# Antibody substitutions against an archaeal winged helix domain

The target was a putative transcription regulator (winged helix DNA-binding domain) from Archaea.

Target sequence: MEEKLIKAVSHIKASKYRYKIMISISNKIKLPSEISRDVGIRLNHVSAVLNDLKSHELVECLNEDAKKGRLYKLTKLGKNAIQIIDDQH

Starting antibody Fv, numbered sequentially along each chain: VH: EVKLVESGGGLVQPGGSLRLACATSGFTFNDYRMSWVRQPPGKALEWLGFIRELRNFVTTEYSASVKGRFTISRDNSQSSLYLQMNTLRAEDSATYYCARAAPNLGGAFDYWGQGTLVTVSA VL: DIVMTQSPSSLAVSAGEKVTMNCKSSQSLYSSLDGINLLAWYQQKPGQSPKLLIYWASDRYSGVPDRFTGSGSGTDFALTISSVQAEDLAVYYCKQLLNLDTFGGGTKLEIK

Predicted complex (target, then binder):
Amino acid sequence: MEEKLIKAVSHIKASKYRYKIMISISNKIKLPSEISRDVGIRLNHVSAVLNDLKSHELVECLNEDAKKGRLYKLTKLGKNAIQIIDDQH
Amino acid sequence: EVKLVESGGGLVQPGGSLRLACATSGFTFNDYRMSWVRQPPGKALEWLGFIRELRNFVTTEYSASVKGRFTISRDNSQSSLYLQMNTLRAEDSATYYCARAAPNLGGAFDYWGQGTLVTVSA
Amino acid sequence: DIVMTQSPSSLAVSAGEKVTMNCKSSQSLYSSLDGINLLAWYQQKPGQSPKLLIYWASDRYSGVPDRFTGSGSGTDFALTISSVQAEDLAVYYCKQLLNLDTFGGGTKLEIK
């Protein structure tokens, strides 16, 4: 297992909200407000977790320069890390 | 194509119970937040609640008007949404709709069923 | 709790006229994180289920004619029909999506 992937798995497991936000997105493309409703936390909390996940290359914003309708998806690293966590139970 | 079909409406006495179903097809049901909305005859739409499943987590929320009396559930194997209504009152008489929250449209309801009529009367 | 207030409750106009109906929320519906106003408009024709017209306050849903325009931001929103057609006979509802879902009371549009 790549060292980067091991660190990603550990980072996600350290916070239930990191995990929940990532599974809210899964194989989809979502707005922060949709994630907020899925997970049941406020938008400013979603923002903080998304910025953290983005800094760890676990999520990406598809339209960083957009002033309207900012969209997020999991990276390949993020998808692989979630799969490992789900395989562990 | 995307279809939502409500059923289970009918006449029921005050204090009674009724279970509504919303059969869905044409989309991956498991991936969507689903809502119930009602409309008394000649009156405004009222949102009742939603259900969202995230792998091992189920999130439900209810309007204050029905919280504690109504329960939303889903059966992903049958692509079906349910509304269990208990302790029914005359003011619960309405057409009941199911609706799908659209991804990437801010959660707006892009598909609705045709509605099923519930009449609560002695 | 977010309260949604629509006005007027009803109006009647002749075909071809311009109409504007209003929707006011008790709290701002603008999300700076998303960059959108979390408001939608629905049309309900007699005997039919509601249909989505406008999302994000101003974006037309697929298949909605150009005569329908959503506008406003924060707490004050409007739906404008630039040249009313006979088939626009309906009740129009706004709905906030910022904190759960709340419909306004509706505006009934009649054609003289």
């Amino acid at each position: 297992m790549e060292e980067k992937l091991i660190k990603a798995v550990s980072h996600i497991k350290a916070s239930k909200y990191r995990y929940k936000i990532m599974i809210s997105i899964s194989n989809k493309i979502k707005l922060p407000s949709e994630i907020s409703r899925d997970v049941g936390i406020r938008l400013n909390h979603v923002s903080a977790v998304l910025n953290d996940l983005k800094s760890h290359e676990l999520v990406e914003c598809l339209n960083e320069d957009a002033k309207k309708g900012r969209l997020y998806k999991l990276t390949k690293l993020g998808k692989n890390a979630i799969q490992i966590i789900d395989d562990q139970h | 194509e995307v279809k939502l079909v409500e059923s289970g409406g009918g006449l029921v006495q005050p204090g009674g119970s009724l279970r509504l179903a919303c059969a869905t097809s044409g989309f991956t049901f498991n991936d969507y937040r689903m809502s119930w909305v009602r409309q008394p005859p000649g009156k405004a739409l009222e949102w009742l609640g939603f259900i969202r499943e995230l792998r091992n987590f189920v999130t439900t929320e209810y309007s204050a008007s029905v919280k504690g009396r109504f329960t939303i559930s889903r059966d992903n194997s049958q692509s079906s949404l349910y509304l269990q209504m208990n302790t029914l009152r005359a003011e619960d008489s309405a057409t009941y709709y199911c609706a799908r929250a659209a991804p990437n449209l801010g959660g707006a309801f892009d598909y609705w069923g045709q509605g099923t009529l519930v009449t609560v009367s002695a | 709790d977010i309260v949604m207030t629509q006005s007027p409750s009803s109006l009647a106009v002749s075909a071809g006229e311009k109409v504007t109906m209003n929707c006011k929320s008790s709290q701002s519906l603008y999300s700076s994180l998303d960059g959108i106003n979390l408001l939608a408009w629905y049309q309900q024709k007699p005997g039919q289920s509601p249909k989505l017209l406008i999302y994000w306050a101003s974006d037309r849903y697929s298949g909605v004619p150009d005569r329908f325009t959503g506008s406003g931001s924060g707490t004050d929103f409007a739906l404008t029909i630039s040249s009313v057609q006979a088939e626009d006979l309906a009740v129009y509802y706004c709905k906030q999506l910022l904190n759960l879902d709340t419909f306004g009371g509706g505006t009934k549009l009649e054609i003289k």

All structures and outcomes here came from computation, and none reflects a measured affinity.

## Trial 1

Leucine in place of heavy-chain Phe50 (CDR-H2), with alanine in place of light-chain Gly35 (CDR-L1), was predicted to be deleterious relative to the template, the best design so far. Phe50 had grazed target Arg37, and Gly35 had lain lightly against the target loop of Lys67, Lys68 and Gly69. The variant could not be placed reliably. A methyl group may have crowded that loop, but the lost aromatic ring could equally have been responsible.

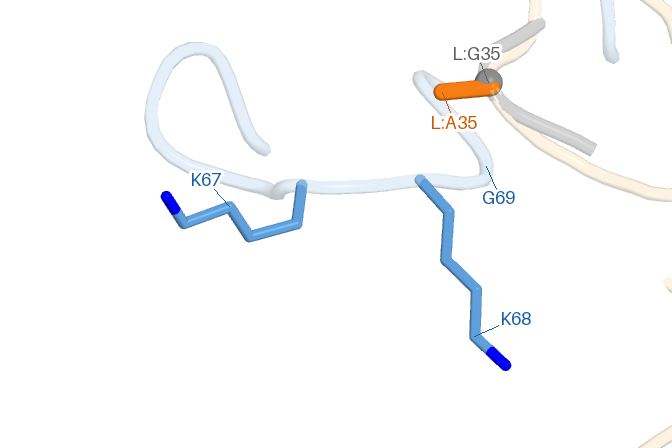
Alanine in place of light-chain Gly35 near target Lys67, Lys68 and Gly69, with the old residue gray, the new one orange and target residues blue. Dashes in these pictures mark polar contacts in a single prediction; the text goes by what most predictions agree on, which may be fewer bonds.

## Trial 2

With valine in place of light-chain Leu100 (CDR-L3), predicted affinity was lower. Leu100 had hydrogen-bonded to target Arg37 through its backbone, and the variant's binding mode was uncertain. Valine has the same backbone atoms but branches closer to them, so it may have disturbed the loop shape that presented this bond.

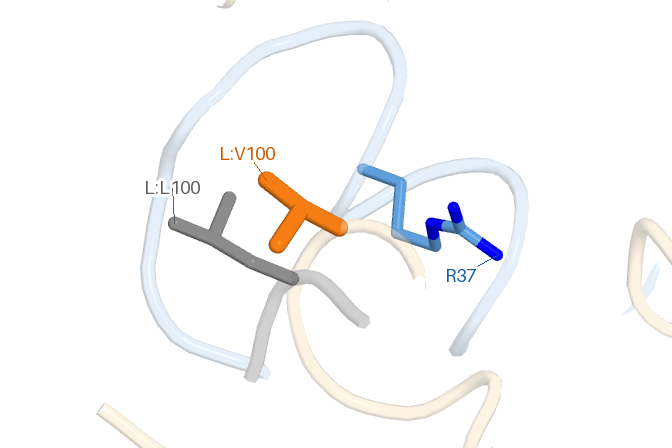
Valine in place of light-chain Leu100, beside target Arg37.

## Trial 3

Glutamine in place of heavy-chain Asp31 (CDR-H1) and tyrosine in place of light-chain Asp59 (CDR-L2) made the antibody less likely to bind, by the model. The aspartates had formed salt bridges with target Lys28 and Lys68, respectively. No dependable arrangement of the complex emerged. Removing negative charge opposite these lysines was a plausible cause, though the two losses could not be separated.

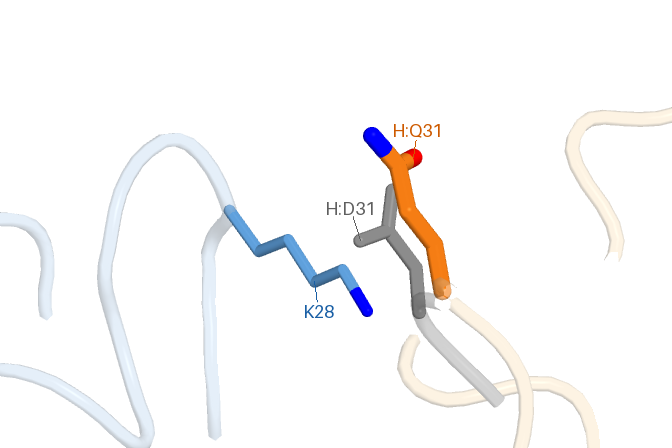
Glutamine in place of heavy-chain Asp31, beside target Lys28.

## Trial 4

Aspartate in place of light-chain Leu100 and glutamate in place of light-chain Asp101 were together inferior by the score. Both CDR-L3 residues had held target Arg37, Leu100 through its backbone and Asp101 through a salt bridge. The model did not settle on a pose. Extra negative charge might seem to suit arginine, but adjacent acids can repel each other, and a longer side chain can misplace a carboxylate. The starting design remained the template.

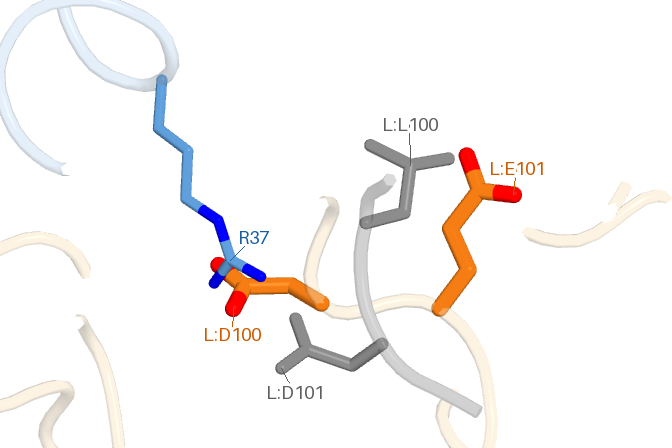
Aspartate and glutamate in place of light-chain Leu100 and Asp101 near target Arg37, with the variant overlaid on the earlier pose.

## Trial 5

Histidine in place of heavy-chain Glu53 (CDR-H2), with glycine in place of heavy-chain Ala108 (CDR-H3), gave much higher predicted affinity. Glu53 had made no consistent contact, whereas His53 packed against target Asp38, and neighboring heavy-chain Leu54 now reached target Val39. Removing an acid near Asp38 may have relieved repulsion. Position 108 had no lasting contact in either form, but glycine could have helped by changing the loop's shape. Both substitutions entered the template.

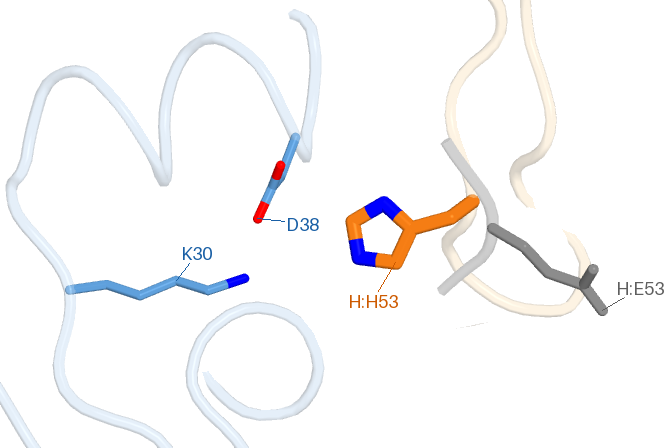
Histidine in place of heavy-chain Glu53, near target Lys30 and Asp38.

## Trial 6

Lysine in place of heavy-chain His53 and glutamate in place of heavy-chain Pro103 (CDR-H3) were predicted to be strongly deleterious. His53 had rested on target Asp38, and Pro103 had brushed target Lys30 and Glu34. The variant had no trustworthy pose. Both new side chains were more flexible and carried a charge, but the former contacts did not explain the size of the drop.

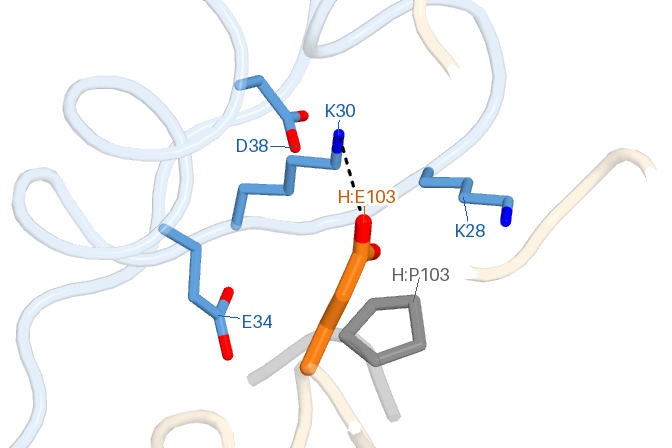
Glutamate in place of heavy-chain Pro103, among target Lys28, Lys30, Glu34 and Asp38.

## Trial 7

The design with glutamate in place of heavy-chain Asp31 and aspartate in place of light-chain Leu33 (CDR-L1) was more likely to bind, by the model. In the current template, Asp31 only packed against target Lys28, while the longer Glu31 also made a salt bridge. Leu33 had lain against target Leu43, Asn44 and Ser47, with a backbone hydrogen bond to target Arg70. Asp33 kept the Leu43 contact and hydrogen-bonded to Ser47, a suitable partner for a carboxylate. Either new polar interaction could have supplied the gain, and both substitutions were carried forward.

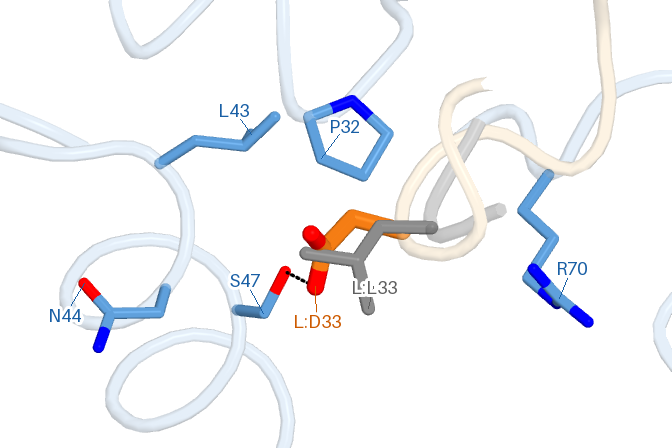
Aspartate in place of light-chain Leu33, among target Pro32, Leu43, Asn44, Ser47 and Arg70.

## Trial 8

Predicted affinity fell sharply with histidine in place of heavy-chain Arg33 (CDR-H1) and threonine in place of heavy-chain Arg55 (CDR-H2). Arg33 had packed against target Arg37, despite their like charges, and formed a salt bridge with target Asp38. His33 touched and hydrogen-bonded to Asp38 without that bridge. Thr55 lost the salt bridge from Arg55 to target Asp86, and heavy-chain Glu31, His53 and Leu54 also lost packing. The arginines' reach and charge apparently outweighed any repulsion.

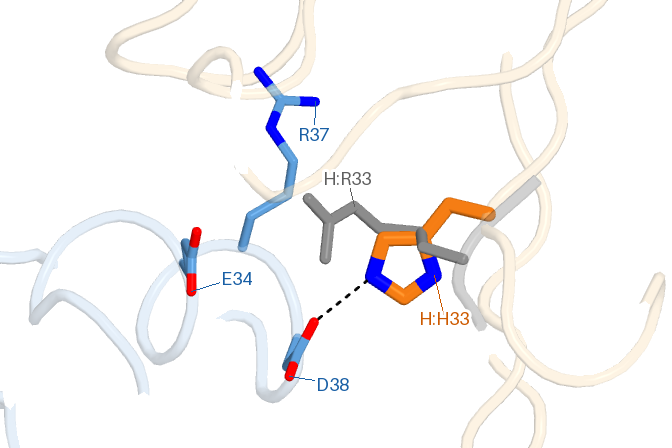
Histidine in place of heavy-chain Arg33, near target Glu34, Arg37 and Asp38.

## Trial 9

Tyrosine in place of light-chain Ser32 (CDR-L1) was predicted to be neutral. Both residues hydrogen-bonded to target Arg70 through the backbone, and the ring found no additional partner, which probably explained the tolerance. The template kept serine.

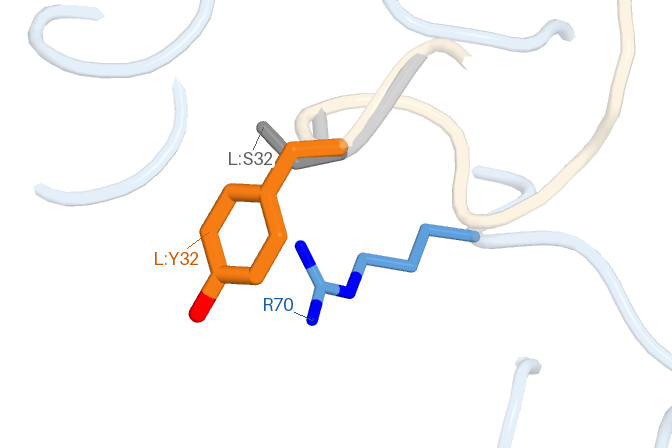
Tyrosine in place of light-chain Ser32, beside target Arg70.

## Trial 10

Lysine in place of heavy-chain His53, now with aspartate in place of heavy-chain Gly107 (CDR-H3), was far inferior by the score. Lys53 lost the histidine's packing on target Asp38. Gly107 had made a backbone hydrogen bond to target Glu34, whereas Asp107 formed a salt bridge with target Arg37. The whole pose shifted, and heavy-chain Glu31 and Pro103 stopped packing on target Lys28. The new bridge may have come at the cost of the wider fit.

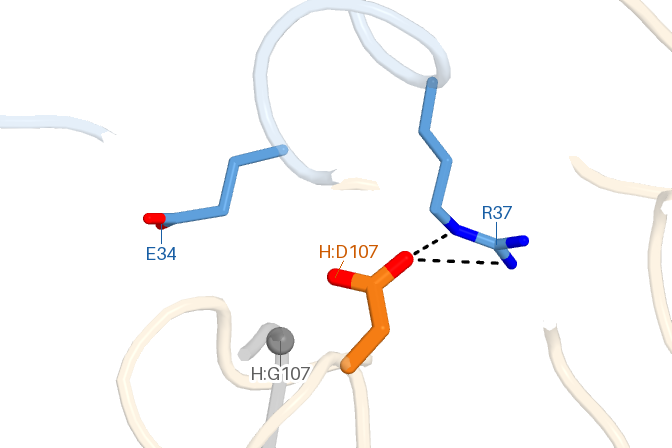
Aspartate in place of heavy-chain Gly107, near target Glu34 and Arg37.

## Trial 11

Glutamate in place of heavy-chain Pro103, this time alone, left predicted affinity about the same. Pro103 had packed against target Lys28 and Lys30. Glu103 kept only Lys28 but formed a salt bridge with it, and heavy-chain Glu31 gained a backbone hydrogen bond to that lysine. The gains seemed to balance the loss, and proline stayed. Glutamate was thus tolerable here, at least in this template.

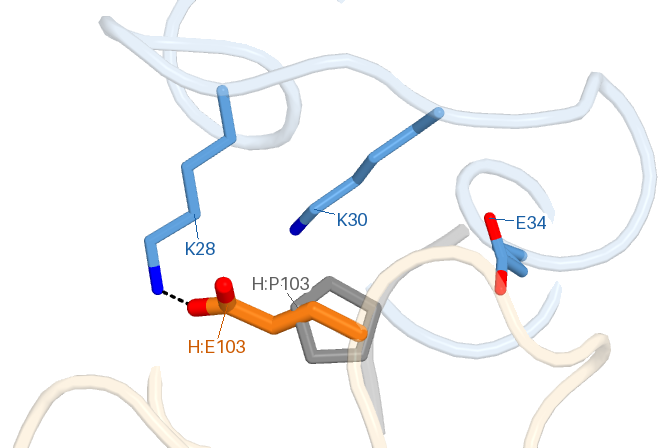
Glutamate in place of heavy-chain Pro103, near target Lys28, Lys30 and Glu34.

## Trial 12

Serine in place of light-chain Leu38 (CDR-L1) and phenylalanine in place of light-chain Trp56 (CDR-L2) made binding much less likely, by the model. Leu38 had only skimmed target Ser33, and serine made no regular contact. Trp56 had covered target Leu31, Gly69 and Leu71, while the smaller phenylalanine reached only Leu31. Light-chain Ser32 also lost its bond to target Arg70. Reduced coverage of this nonpolar patch was a likely cause, though Leu38 may also have supported the surrounding loops.

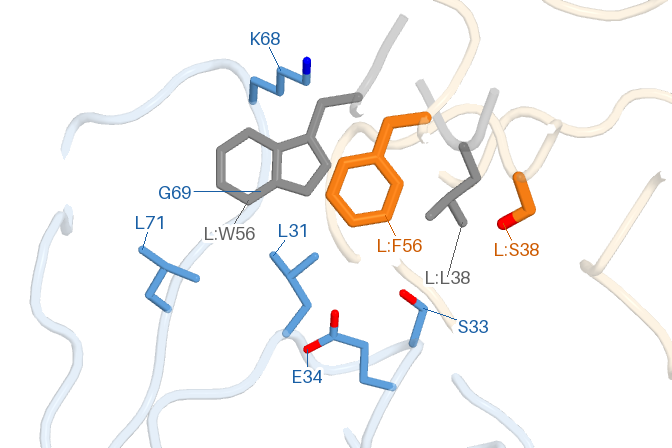
Phenylalanine and serine in place of light-chain Trp56 and Leu38, near target Leu31, Ser33, Glu34, Lys68, Gly69 and Leu71.

## Trial 13

Tyrosine in place of heavy-chain Arg33, with lysine in place of heavy-chain Arg55, was predicted to be highly deleterious. Tyr33 packed against and hydrogen-bonded to target Arg37 but could not replace the salt bridge to target Asp38. Lys55 kept a positive charge, yet lost the bridge to target Asp86 and merely grazed target Ile23. Heavy-chain Glu31 also lost its hold on target Lys28. As in trial 8, both arginines changed together, so their individual importance stayed unknown.

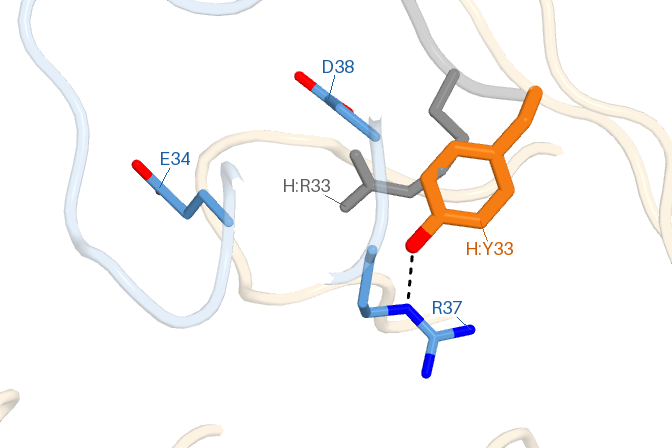
Tyrosine in place of heavy-chain Arg33, near target Glu34, Arg37 and Asp38.

## Trial 14

Asparagine in place of heavy-chain Leu105 (CDR-H3) and tyrosine in place of light-chain Asp34 (CDR-L1) lowered predicted affinity greatly. The Leu105 backbone had bonded to target Glu34. Asp34 had packed against target Leu31 and Ser33, hydrogen-bonded to the side chain and backbone of Ser33, and paired its backbone with that of target Arg70. No credible complex was obtained. A small carboxylate suits the exposed backbone NH groups at the start of a helix, and bulky tyrosine probably could not fill that role, although Asn105 may have contributed.

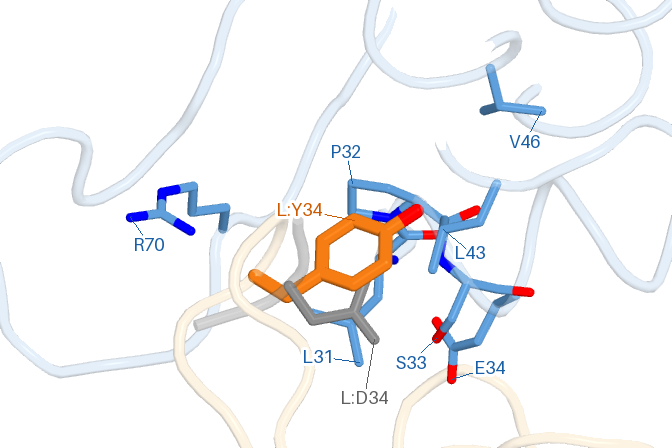
Tyrosine in place of light-chain Asp34 near target Leu31, Ser33 and Arg70, with the variant overlaid on the earlier pose.

## Trial 15

A variant with alanine in place of heavy-chain Phe57 (CDR-H2) and tyrosine in place of light-chain Ile36 (CDR-L1) was markedly inferior by the score. Phe57 had packed against target Lys20 and Ile23, which alanine did not reach. Tyr36 kept the isoleucine's contact with target Leu31 and extended to target Lys68 and Gly69. However, heavy-chain Leu105 and Gly107 lost their backbone bonds to target Glu34. The added packing apparently could not offset the losses elsewhere.

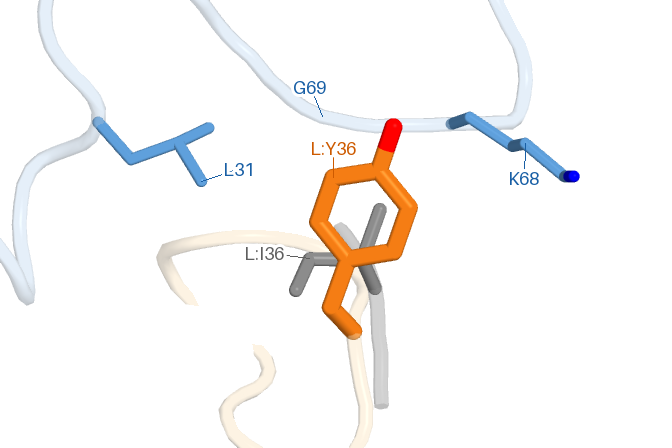
Tyrosine in place of light-chain Ile36, near target Leu31, Lys68 and Gly69.

## Trial 16

Glycine in place of heavy-chain Asn104 (CDR-H3) was predicted to be beneficial. Asn104 had packed against target Ile29 and bonded through its backbone to target Glu34. Gly104 kept the Glu34 bond and made a backbone-to-backbone hydrogen bond with Ile29, while heavy-chain Leu105 and Gly106 gave up their bonds to Glu34. Glycine's small size and conformational freedom probably let the two backbones approach. This variant became the template.

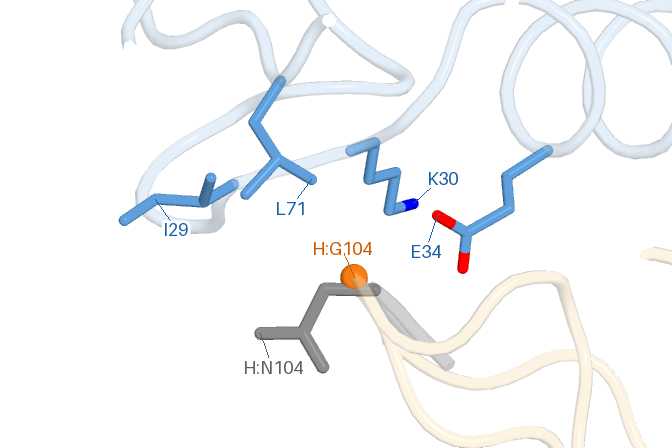
Glycine in place of heavy-chain Asn104, near target Ile29, Lys30, Glu34 and Leu71.

## Trial 17

Lysine in place of heavy-chain His53, with aspartate in place of light-chain Asn99 (CDR-L3), made no appreciable difference to predicted affinity. Lys53 again lost the packing on target Asp38, and Asp99 lost the asparagine's faint contact with target Arg37. Heavy-chain Arg52 lost its bond to the Arg37 backbone, but heavy-chain Tyr32, Arg33 and Phe50 gained contacts with target Lys28, Glu34 and Arg37, respectively. These may have compensated, and the template was unchanged. Histidine was therefore not indispensable, and lysine alone could not be blamed for trials 6 and 10.

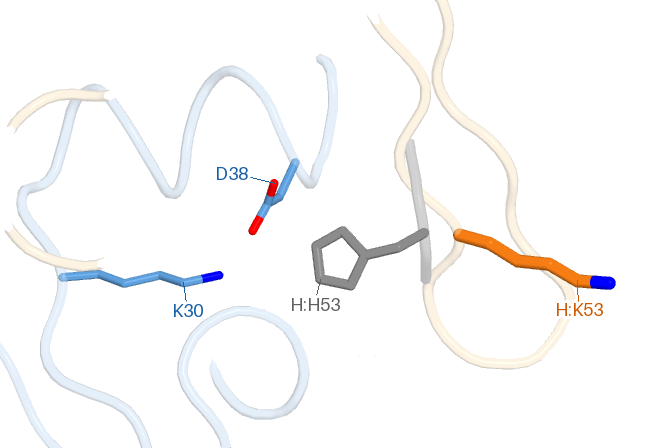
Lysine in place of heavy-chain His53, near target Lys30 and Asp38.

## The resulting design and the target's preferences

The best design came from trial 16. It carried heavy-chain Glu31, His53, Gly104 and Gly108 and light-chain Asp33, and it was far superior to the start by the score, with a confidently modelled interface.

Final sequence: VH: EVKLVESGGGLVQPGGSLRLACATSGFTFNEYRMSWVRQPPGKALEWLGFIRHLRNFVTTEYSASVKGRFTISRDNSQSSLYLQMNTLRAEDSATYYCARAAPGLGGGFDYWGQGTLVTVSA VL: DIVMTQSPSSLAVSAGEKVTMNCKSSQSLYSSDDGINLLAWYQQKPGQSPKLLIYWASDRYSGVPDRFTGSGSGTDFALTISSVQAEDLAVYYCKQLLNLDTFGGGTKLEIK

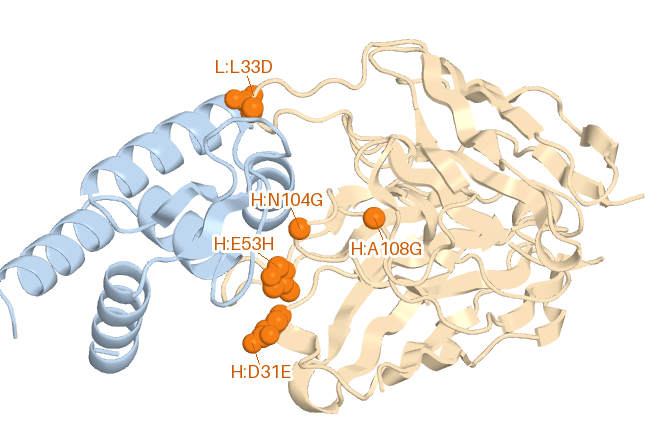
The whole final complex, with the target pale blue, the antibody pale orange and side chains differing from the start as orange spheres.

The predictions favored mixed charges around the target helix bearing Arg37 and Asp38. Light-chain Asp101 and the backbones of light-chain Leu97 and Leu100 held Arg37. Heavy-chain Arg33 paired with Asp38, with heavy-chain Arg52 and His53 packed alongside.

On either side, they favored acids of suitable length: glutamate at heavy-chain 31 for target Lys28, and aspartates at light-chain 33 and 34 for target Ser47 and Ser33. Large nonpolar side chains supplied the packing, with light-chain Trp56 over target Leu31, Gly69 and Leu71, and heavy-chain Leu54 and Phe57 around target Val39. Glycine at heavy-chain 104, the only gain traced to a single substitution, suited close backbone contact with target Ile29.

The predictions argued against valine at light-chain 100. With less certainty, because the substitutions came in pairs, they also argued against replacing heavy-chain Arg33 and Arg55, shrinking light-chain Trp56 or heavy-chain Phe57, putting a bulky ring at light-chain 34, or adding an acid at heavy-chain 107. A new local contact was not enough when the surrounding fit was lost.